# Edits to a minibinder against a Flavobacteriaceae lipocalin family protein

The chemical problem at this site was how to cover greasy side chains while satisfying the polar groups among them. The target, a lipocalin family protein from Flavobacteriaceae, offered strands and loops rich in aromatic residues, with open backbone edges and several acidic side chains nearby. All structures and binding changes described here came from computation, and none was measured in the lab.

Target sequence: MKKLGVLLITVLLFTSCSSDDDTVADSGLNGTWTLTRVSCFCGFADPPEFDLTQLTFDADTNEIIVLNNGDQVYFRENGTYSYTGNGSRIRLEDGKFYDFEITGDTLSLVFVDEPMIADDEVSYSFVRN

Starting binder sequence: SKRMRQLRLIRLITRYMKRRGIIQVYPDQVEEYIKILYEEFREDGYSEEEVREAMEELFEYMLRRASQ

In silico complex, binder last:
Amino acid sequence: MKKLGVLLITVLLFTSCSSDDDTVADSGLNGTWTLTRVSCFCGFADPPEFDLTQLTFDADTNEIIVLNNGDQVYFRENGTYSYTGNGSRIRLEDGKFYDFEITGDTLSLVFVDEPMIADDEVSYSFVRN
Amino acid sequence: SKRMRQLRLIRLITRYMKRRGIIQVYPDQVEEYIKILYEEFREDGYSEEEVREAMEELFEYMLRRASQ
């Protein structure tokens, strides 16, 4: 009776320690990033004002906050988007995937377009704030 | 159909632009490109209005690609 009660308390403590299994990995995405370049077969506003677009990743909530303060929407419309990640790829709720790579203070996001008219990628480059 | 003809022209224009390294387009260039593209594609039987409509649709698509 008393020994079983101690065992249950111990199990509960281990369960609390395993709450770190909420490991949306520290992929390095967390924080705020300012757009520096978009590379694609694209039309741009003139001037493009890339640095008026920022992404904020919250790895605790798996959310991306998108702010476009310029004349053109880059990446996504302003708002908050849920994402999932696996290694070097993120997926948004609409099913679209972005390959990501972090090199020092630079983030690259690459959208792989479906091979229809243009058959090309859209690459977004950011610098960490 | 008219739509299939327009889509074919959009593909031809896209291929032409990519071959020439024209991969980023601003609004004030669109009219100049229409003139260049008409000279390129008129011998294939495309009218200037057909080239204009195709290039304007392509540019609208290109604007949207930056927000993917």

The 68-residue binder had three helices and a short strand, which paired with the backbone of target Cys42 and Phe44. Its first and third helices enclosed target Phe41, and its C-terminal tail lay along target Val73 to Phe75. Each variant was built on the working design, the best one up to that point, and compared with it.

## The third helix and the edge of the first

Arg65Glu was predicted to bind worse. In the binder's third helix, Arg65 had donated hydrogen bonds to the backbone of target Phe41 and Asp120 and formed a salt bridge with target Asp113. Glutamate kept none of these and only grazed the surface. A carboxylate cannot donate to backbone carbonyls, and it probably sat poorly beside the target's acids.

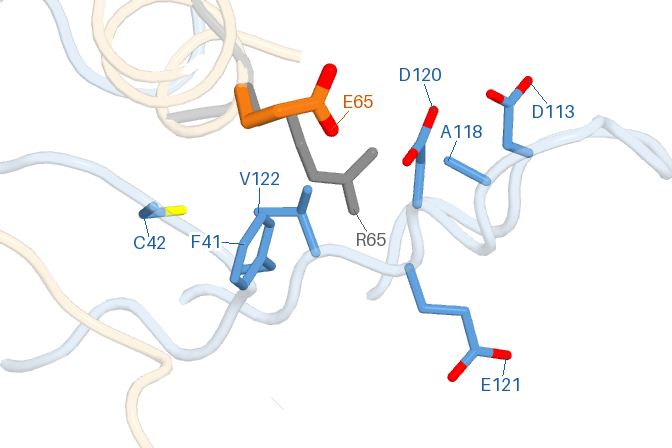
Arg65Glu near target Phe41, Asp113 and Asp120, with the old side chain in gray, the new one in orange and target residues in blue. These views use one predicted model apiece and draw its polar contacts as dashes; the text goes by what most predictions agree on, which may be fewer bonds.

Ile10Leu left computed binding about the same, and isoleucine stayed. In the binder's first helix, Ile10 had only brushed target Ile117, and leucine made no lasting contact, so there seemed little to gain or lose.

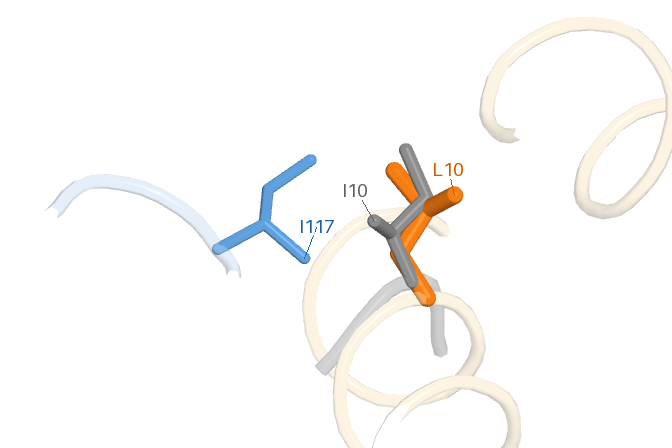
Ile10Leu beside target Ile117.

Ala66Gln was predicted to be severely damaging. Binder Ala66, at the end of the third helix, had packed against target Tyr74 while its backbone hydrogen-bonded to target Phe75 and Tyr124. With glutamine, the binder could not be placed with confidence. A flexible polar side chain may have suited these aromatic surroundings poorly.

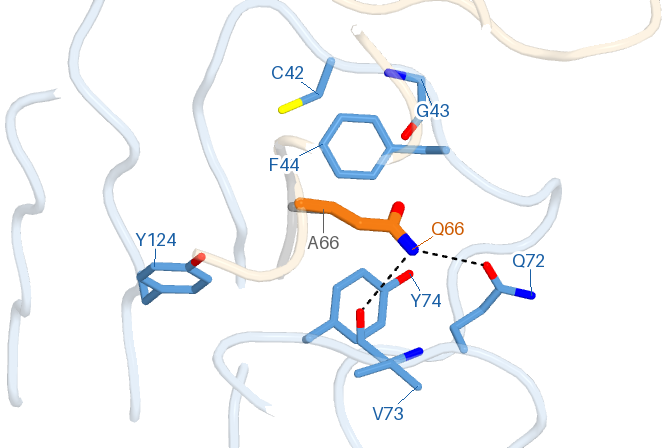
Ala66Gln near target Val73, Tyr74 and Tyr124.

## Around target Phe41 to Asp46

With Tyr26Arg + Met62Phe, computed binding fell sharply. Tyr26, on the binder's strand, had rested against target Phe44 and Asp46. Binder Met62 had packed against target Phe41 and Cys42, with a backbone hydrogen bond to Gly43. No reliable complex emerged. Losing an aromatic face or forcing a rigid ring into methionine's place could each have been responsible.

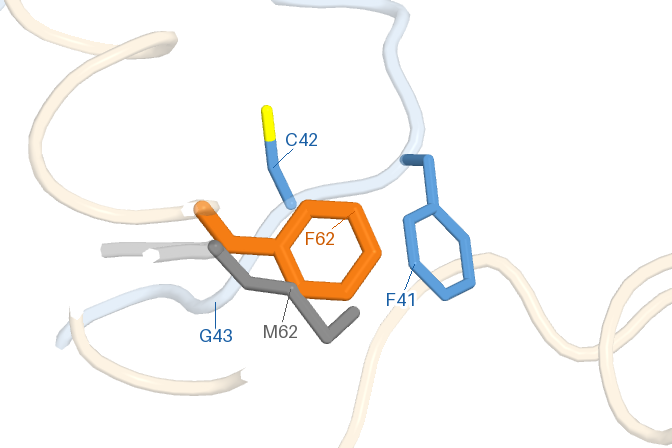
Met62Phe near target Phe41, Cys42 and Gly43, with the variant laid onto the earlier design's pose.

Asp28Arg + Ala66Tyr was predicted to be tolerated, without improving on the working design. Binder Arg28 replaced a like-charge approach to target Asp46 with a salt bridge. Binder Tyr66 kept alanine's backbone bonds, spread across target Cys42, Phe44, Val73, Tyr74 and Tyr124, and hydrogen-bonded to Gln72. Meanwhile binder Leu63 lost target Phe44, and binder Gln68 lost target Val122 and Tyr124, so gains and losses may have cancelled. Since tyrosine fitted here, size alone was unlikely to explain the glutamine result.

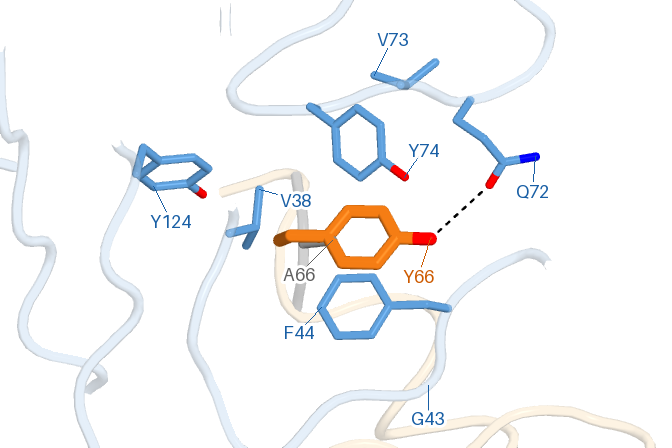
Ala66Tyr among target Phe44, Gln72, Val73, Tyr74 and Tyr124.

Ile23Thr + Leu37Ala was predicted to bind better and became the working design. In the loop before the binder's strand, Thr23 kept the backbone hydrogen bond to target Cys42 but gave up isoleucine's packing against target Phe41. Position 37, in the second helix, had no steady target contact as either residue. The contacts did not explain the gain, and neither edit could be credited alone.

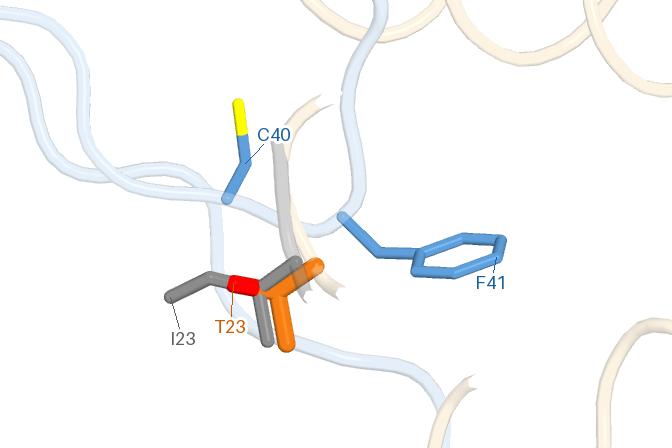
Ile23Thr beside target Cys40 and Phe41.

Computed binding went down with Tyr26Met. Methionine still touched target Phe44 and Asp46 and also reached Pro48, so the loss was not a matter of missing neighbours. A flat, rigid ring perhaps supported this surface better than a flexible chain.

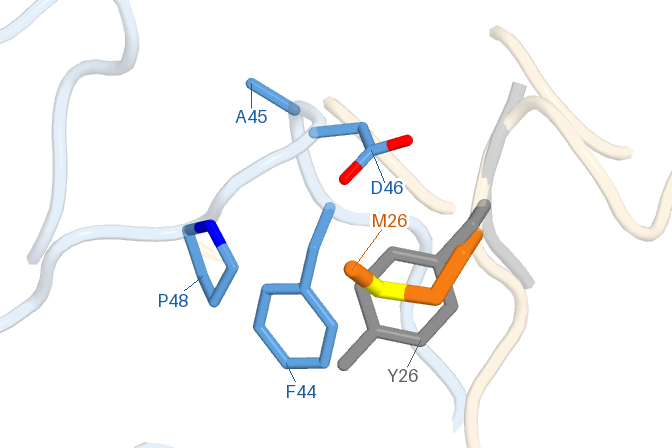
Tyr26Met against target Phe44, Asp46 and Pro48.

Phe59Glu + Leu63Gln was predicted to bind far worse. Both residues, in the binder's third helix, had covered target Gly43, and Leu63 had also packed against target Phe44 and made a backbone-mediated hydrogen bond with Gln72. The variant had no dependable binding mode. Glycine lets nonpolar groups lie close against the backbone, and polar replacements there would presumably be costly to strip of water.

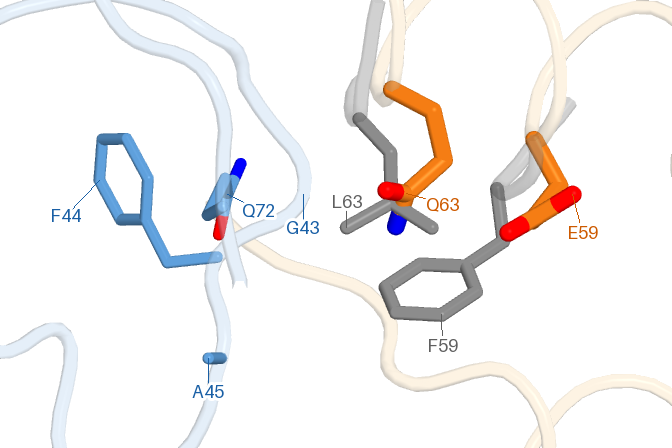
Phe59Glu + Leu63Gln near target Gly43, Phe44 and Gln72.

Pro27Glu was predicted to be advantageous and was carried forward. At the start of the binder's second helix, proline had made only glancing contact with target Phe44 and Asp46. Glu27 formed a backbone hydrogen bond with Phe44, although binder Tyr26 lost its packing on Asp46. Proline has no amide hydrogen, so the likely benefit was a restored donor that extended the strand pairing, rather than the new charge.

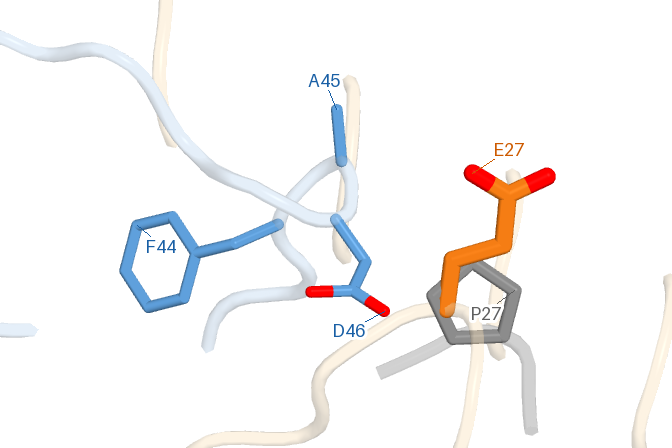
Pro27Glu beside target Phe44, Ala45 and Asp46.

## The tail and the faces flanking the strand

Arg65Val + Ser67Met lowered computed binding. Valine packed against target Cys40 and Cys42 but could not replace arginine's hydrogen bonds or its salt bridge to target Asp113. In the binder's tail, Met67 touched target Val73 as serine had. The lost polar bonds were a plausible cause, consistent with Arg65Glu, though methionine may have contributed.

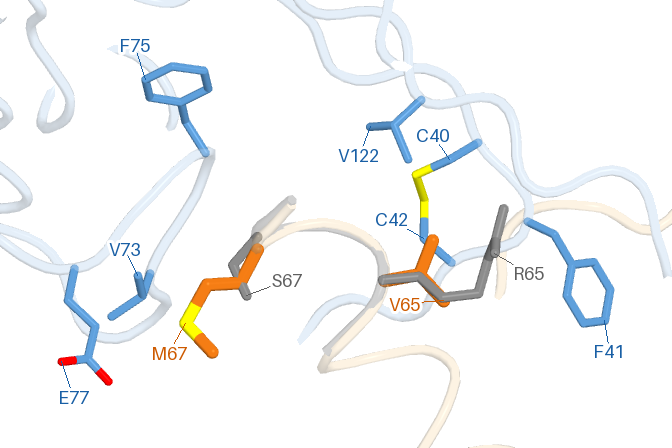
Arg65Val + Ser67Met near target Cys40, Phe41, Cys42 and Val73.

Leu63Asp was predicted to be highly damaging, and no convincing complex remained. This single edit put a short, charged side chain where leucine had covered target Gly43 and Phe44. It strengthened the inference that binder position 63 needed a nonpolar residue.

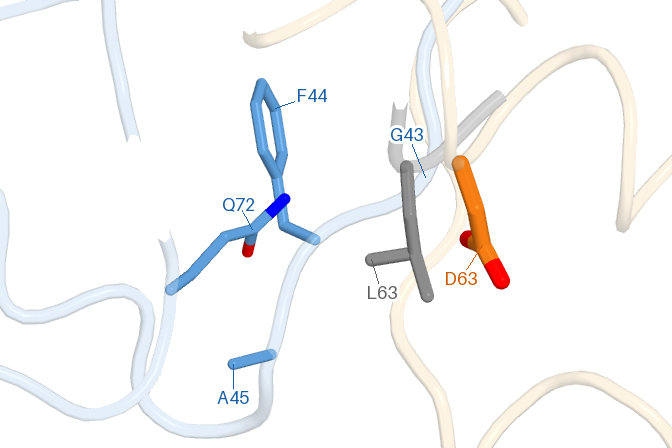
Leu63Asp near target Gly43 and Phe44.

For Met17Trp + Tyr26Asn, computed binding dropped steeply. Met17, in the binder's first helix, had packed against target Phe41, and Tyr26 against target Phe44 and Pro48. The binder's position became uncertain. Tryptophan may have crowded Phe41 and asparagine may have left the other patch uncovered, but the effects could not be separated.

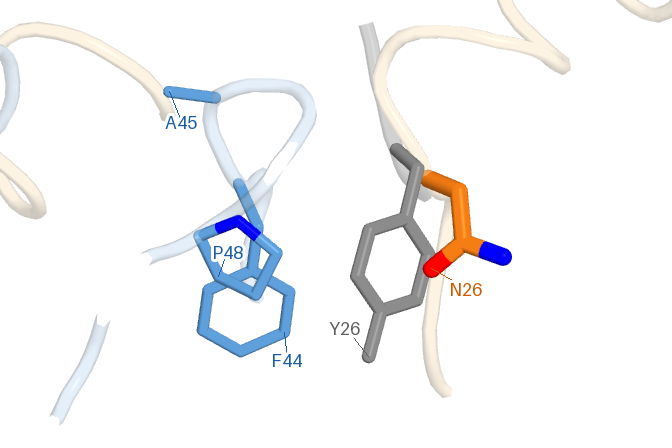
Tyr26Asn near target Phe44, Ala45 and Pro48, with the variant laid onto the earlier design's pose.

Ser67Asn was predicted to bind worse. Asparagine lay against target Val73 just as serine had, so the contacts gave no clear reason.

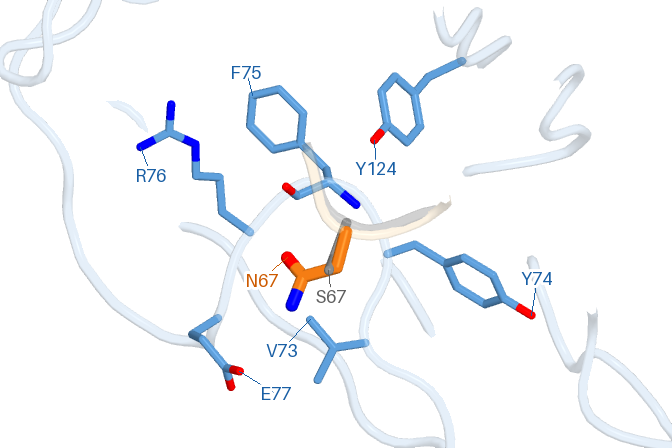
Ser67Asn beside target Val73, Tyr74 and Phe75.

Gln24Leu sent computed binding far down. On the binder's strand, both side chains packed against target Phe44, which left the size of the loss unexplained. A greasier residue beside an aromatic ring was evidently no guarantee of a better prediction.

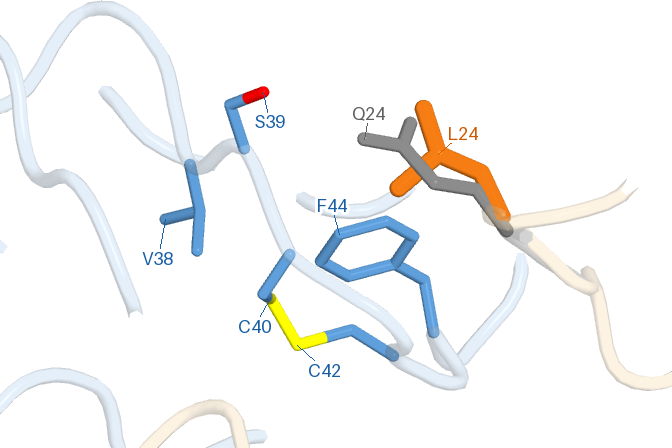
Gln24Leu near target Val38, Cys42 and Phe44.

Gln24Met, by comparison, was predicted to be neutral, and glutamine was retained. Methionine kept the contact with target Phe44, and binder Thr23 picked up packing on target Phe41. Glutamine and methionine are both long and flexible, whereas leucine branches earlier, so shape may have mattered more than polarity.

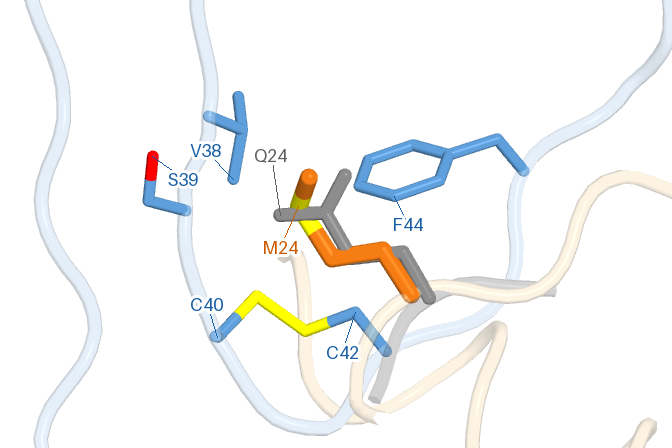
Gln24Met near target Val38, Cys42 and Phe44.

Ser67Ile + Gln68Trp was predicted to bind much worse. Isoleucine still met target Val73. Tryptophan, at the binder's C-terminus, packed against target Phe111 and Val122 and kept the backbone bonds to Phe75 and Tyr98, but those to Arg76 and Tyr124 disappeared. Binder Arg65 also lost its bond to the backbone of target Asp120. The added bulk, from either edit, may have shifted the tail out of its hydrogen-bonding position.

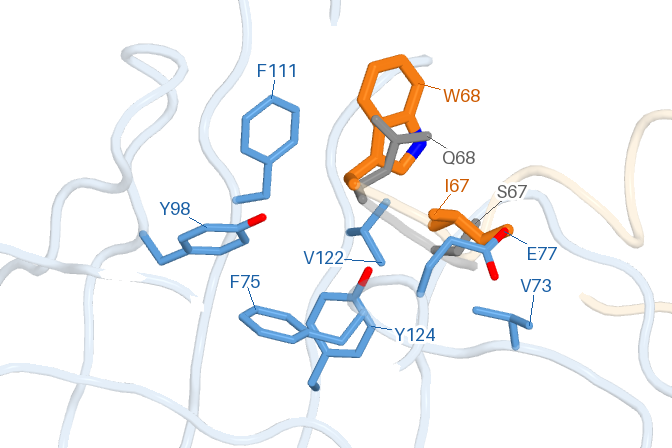
Ser67Ile + Gln68Trp near target Val73, Phe75, Tyr98, Phe111, Val122 and Tyr124.

## Opposite target Asp46 and Val73

Computed binding went up with Asp28Ser, which joined the working design. In the binder's second helix, Asp28 had held its negative charge against target Asp46. Serine stayed in contact and formed a hydrogen bond instead, while binder Tyr26 regained its packing on Asp46. Trading repulsion for a neutral donor was the probable benefit.

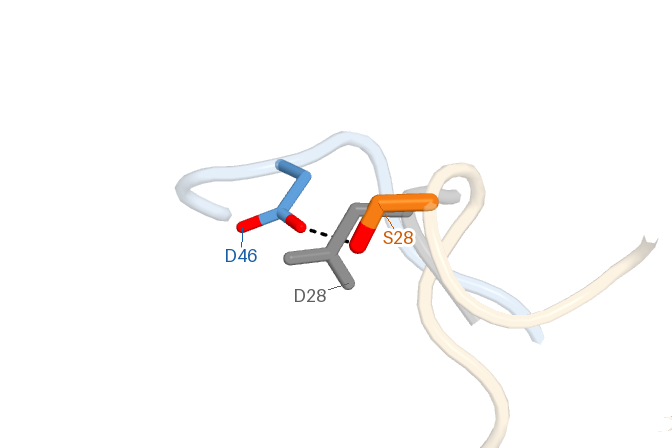
Asp28Ser beside target Asp46.

Ser28Asn made no appreciable difference to predicted binding, so serine remained. Asparagine also hydrogen-bonded to target Asp46. Binder Tyr26 lost that residue again, while binder Gln68 gained bonds to target Arg76 and Lys96. Either small neutral donor appeared to serve.

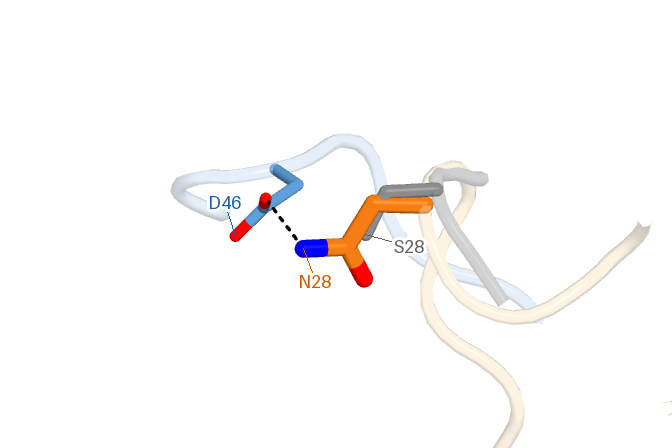
Ser28Asn beside target Asp46.

Ser67Thr was predicted to be tolerated but was not carried forward. Threonine hydrogen-bonded to the backbone of target Val73 and packed against Val73 and Arg76, and binder Gln68 gained a backbone bond to Arg76. These additions brought no computed gain. Of the replacements tried at position 67, only this one kept a small hydroxyl side chain, which may be why it held level.

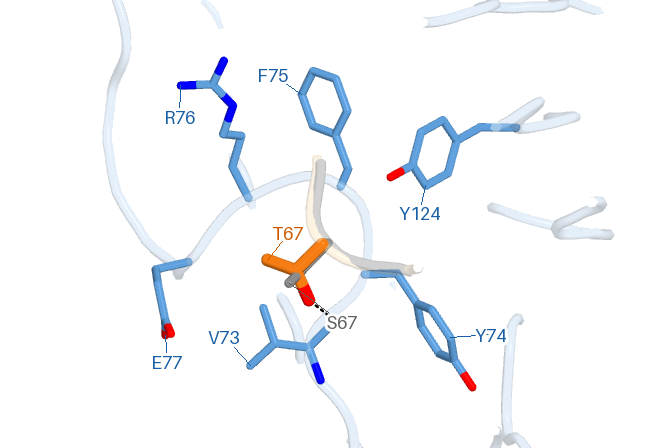
Ser67Thr near target Val73, Phe75 and Arg76.

## The interface as a whole

The best design carried Ile23Thr + Pro27Glu + Asp28Ser + Leu37Ala. It was predicted to bind far better than the starting binder, with a confidently modelled interface.

Final binder sequence: SKRMRQLRLIRLITRYMKRRGITQVYESQVEEYIKIAYEEFREDGYSEEEVREAMEELFEYMLRRASQ

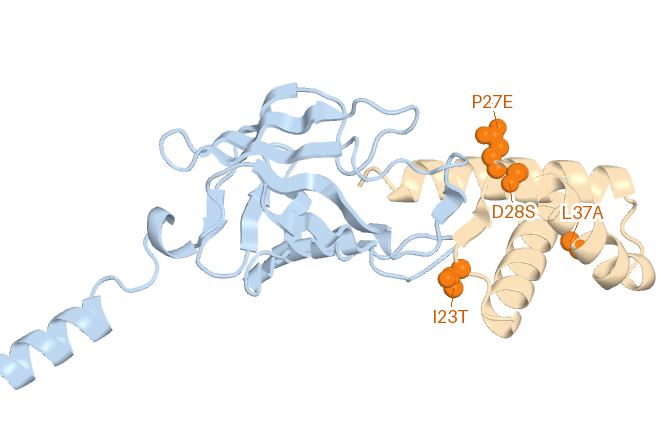
The final complex, with the target in pale blue, the binder in pale orange and side chains that differ from the start as orange spheres.

For this target, the predictions favored backbone pairing flanked by well-fitted nonpolar surfaces. Binder positions 23, 25 and 27 paired with target Cys42 and Phe44, and position 27 did better with an amide hydrogen than with proline. Binder Thr14, Met17, Lys18 and Met62 surrounded target Phe41, while Phe59 and Leu63 covered target Gly43, with the case for a nonpolar residue clearest at 63. Beside target Phe44, the preferred residues were tyrosine at 26 and glutamine or methionine at 24.

At the polar margins, the predictions favored a small neutral donor at binder position 28, facing target Asp46, and arginine at 65, bonding to the target backbone. The tail fared well with Ala66, serine or threonine at 67, and Gln68, an arrangement that preserved its backbone bonds to target Phe75, Tyr98 and Tyr124. They argued against acids at 28, 63 or 65, leucine at 24, glutamine at 66, asparagine at 67 and added bulk across 67 and 68. Extra contacts alone were a poor guide to computed binding.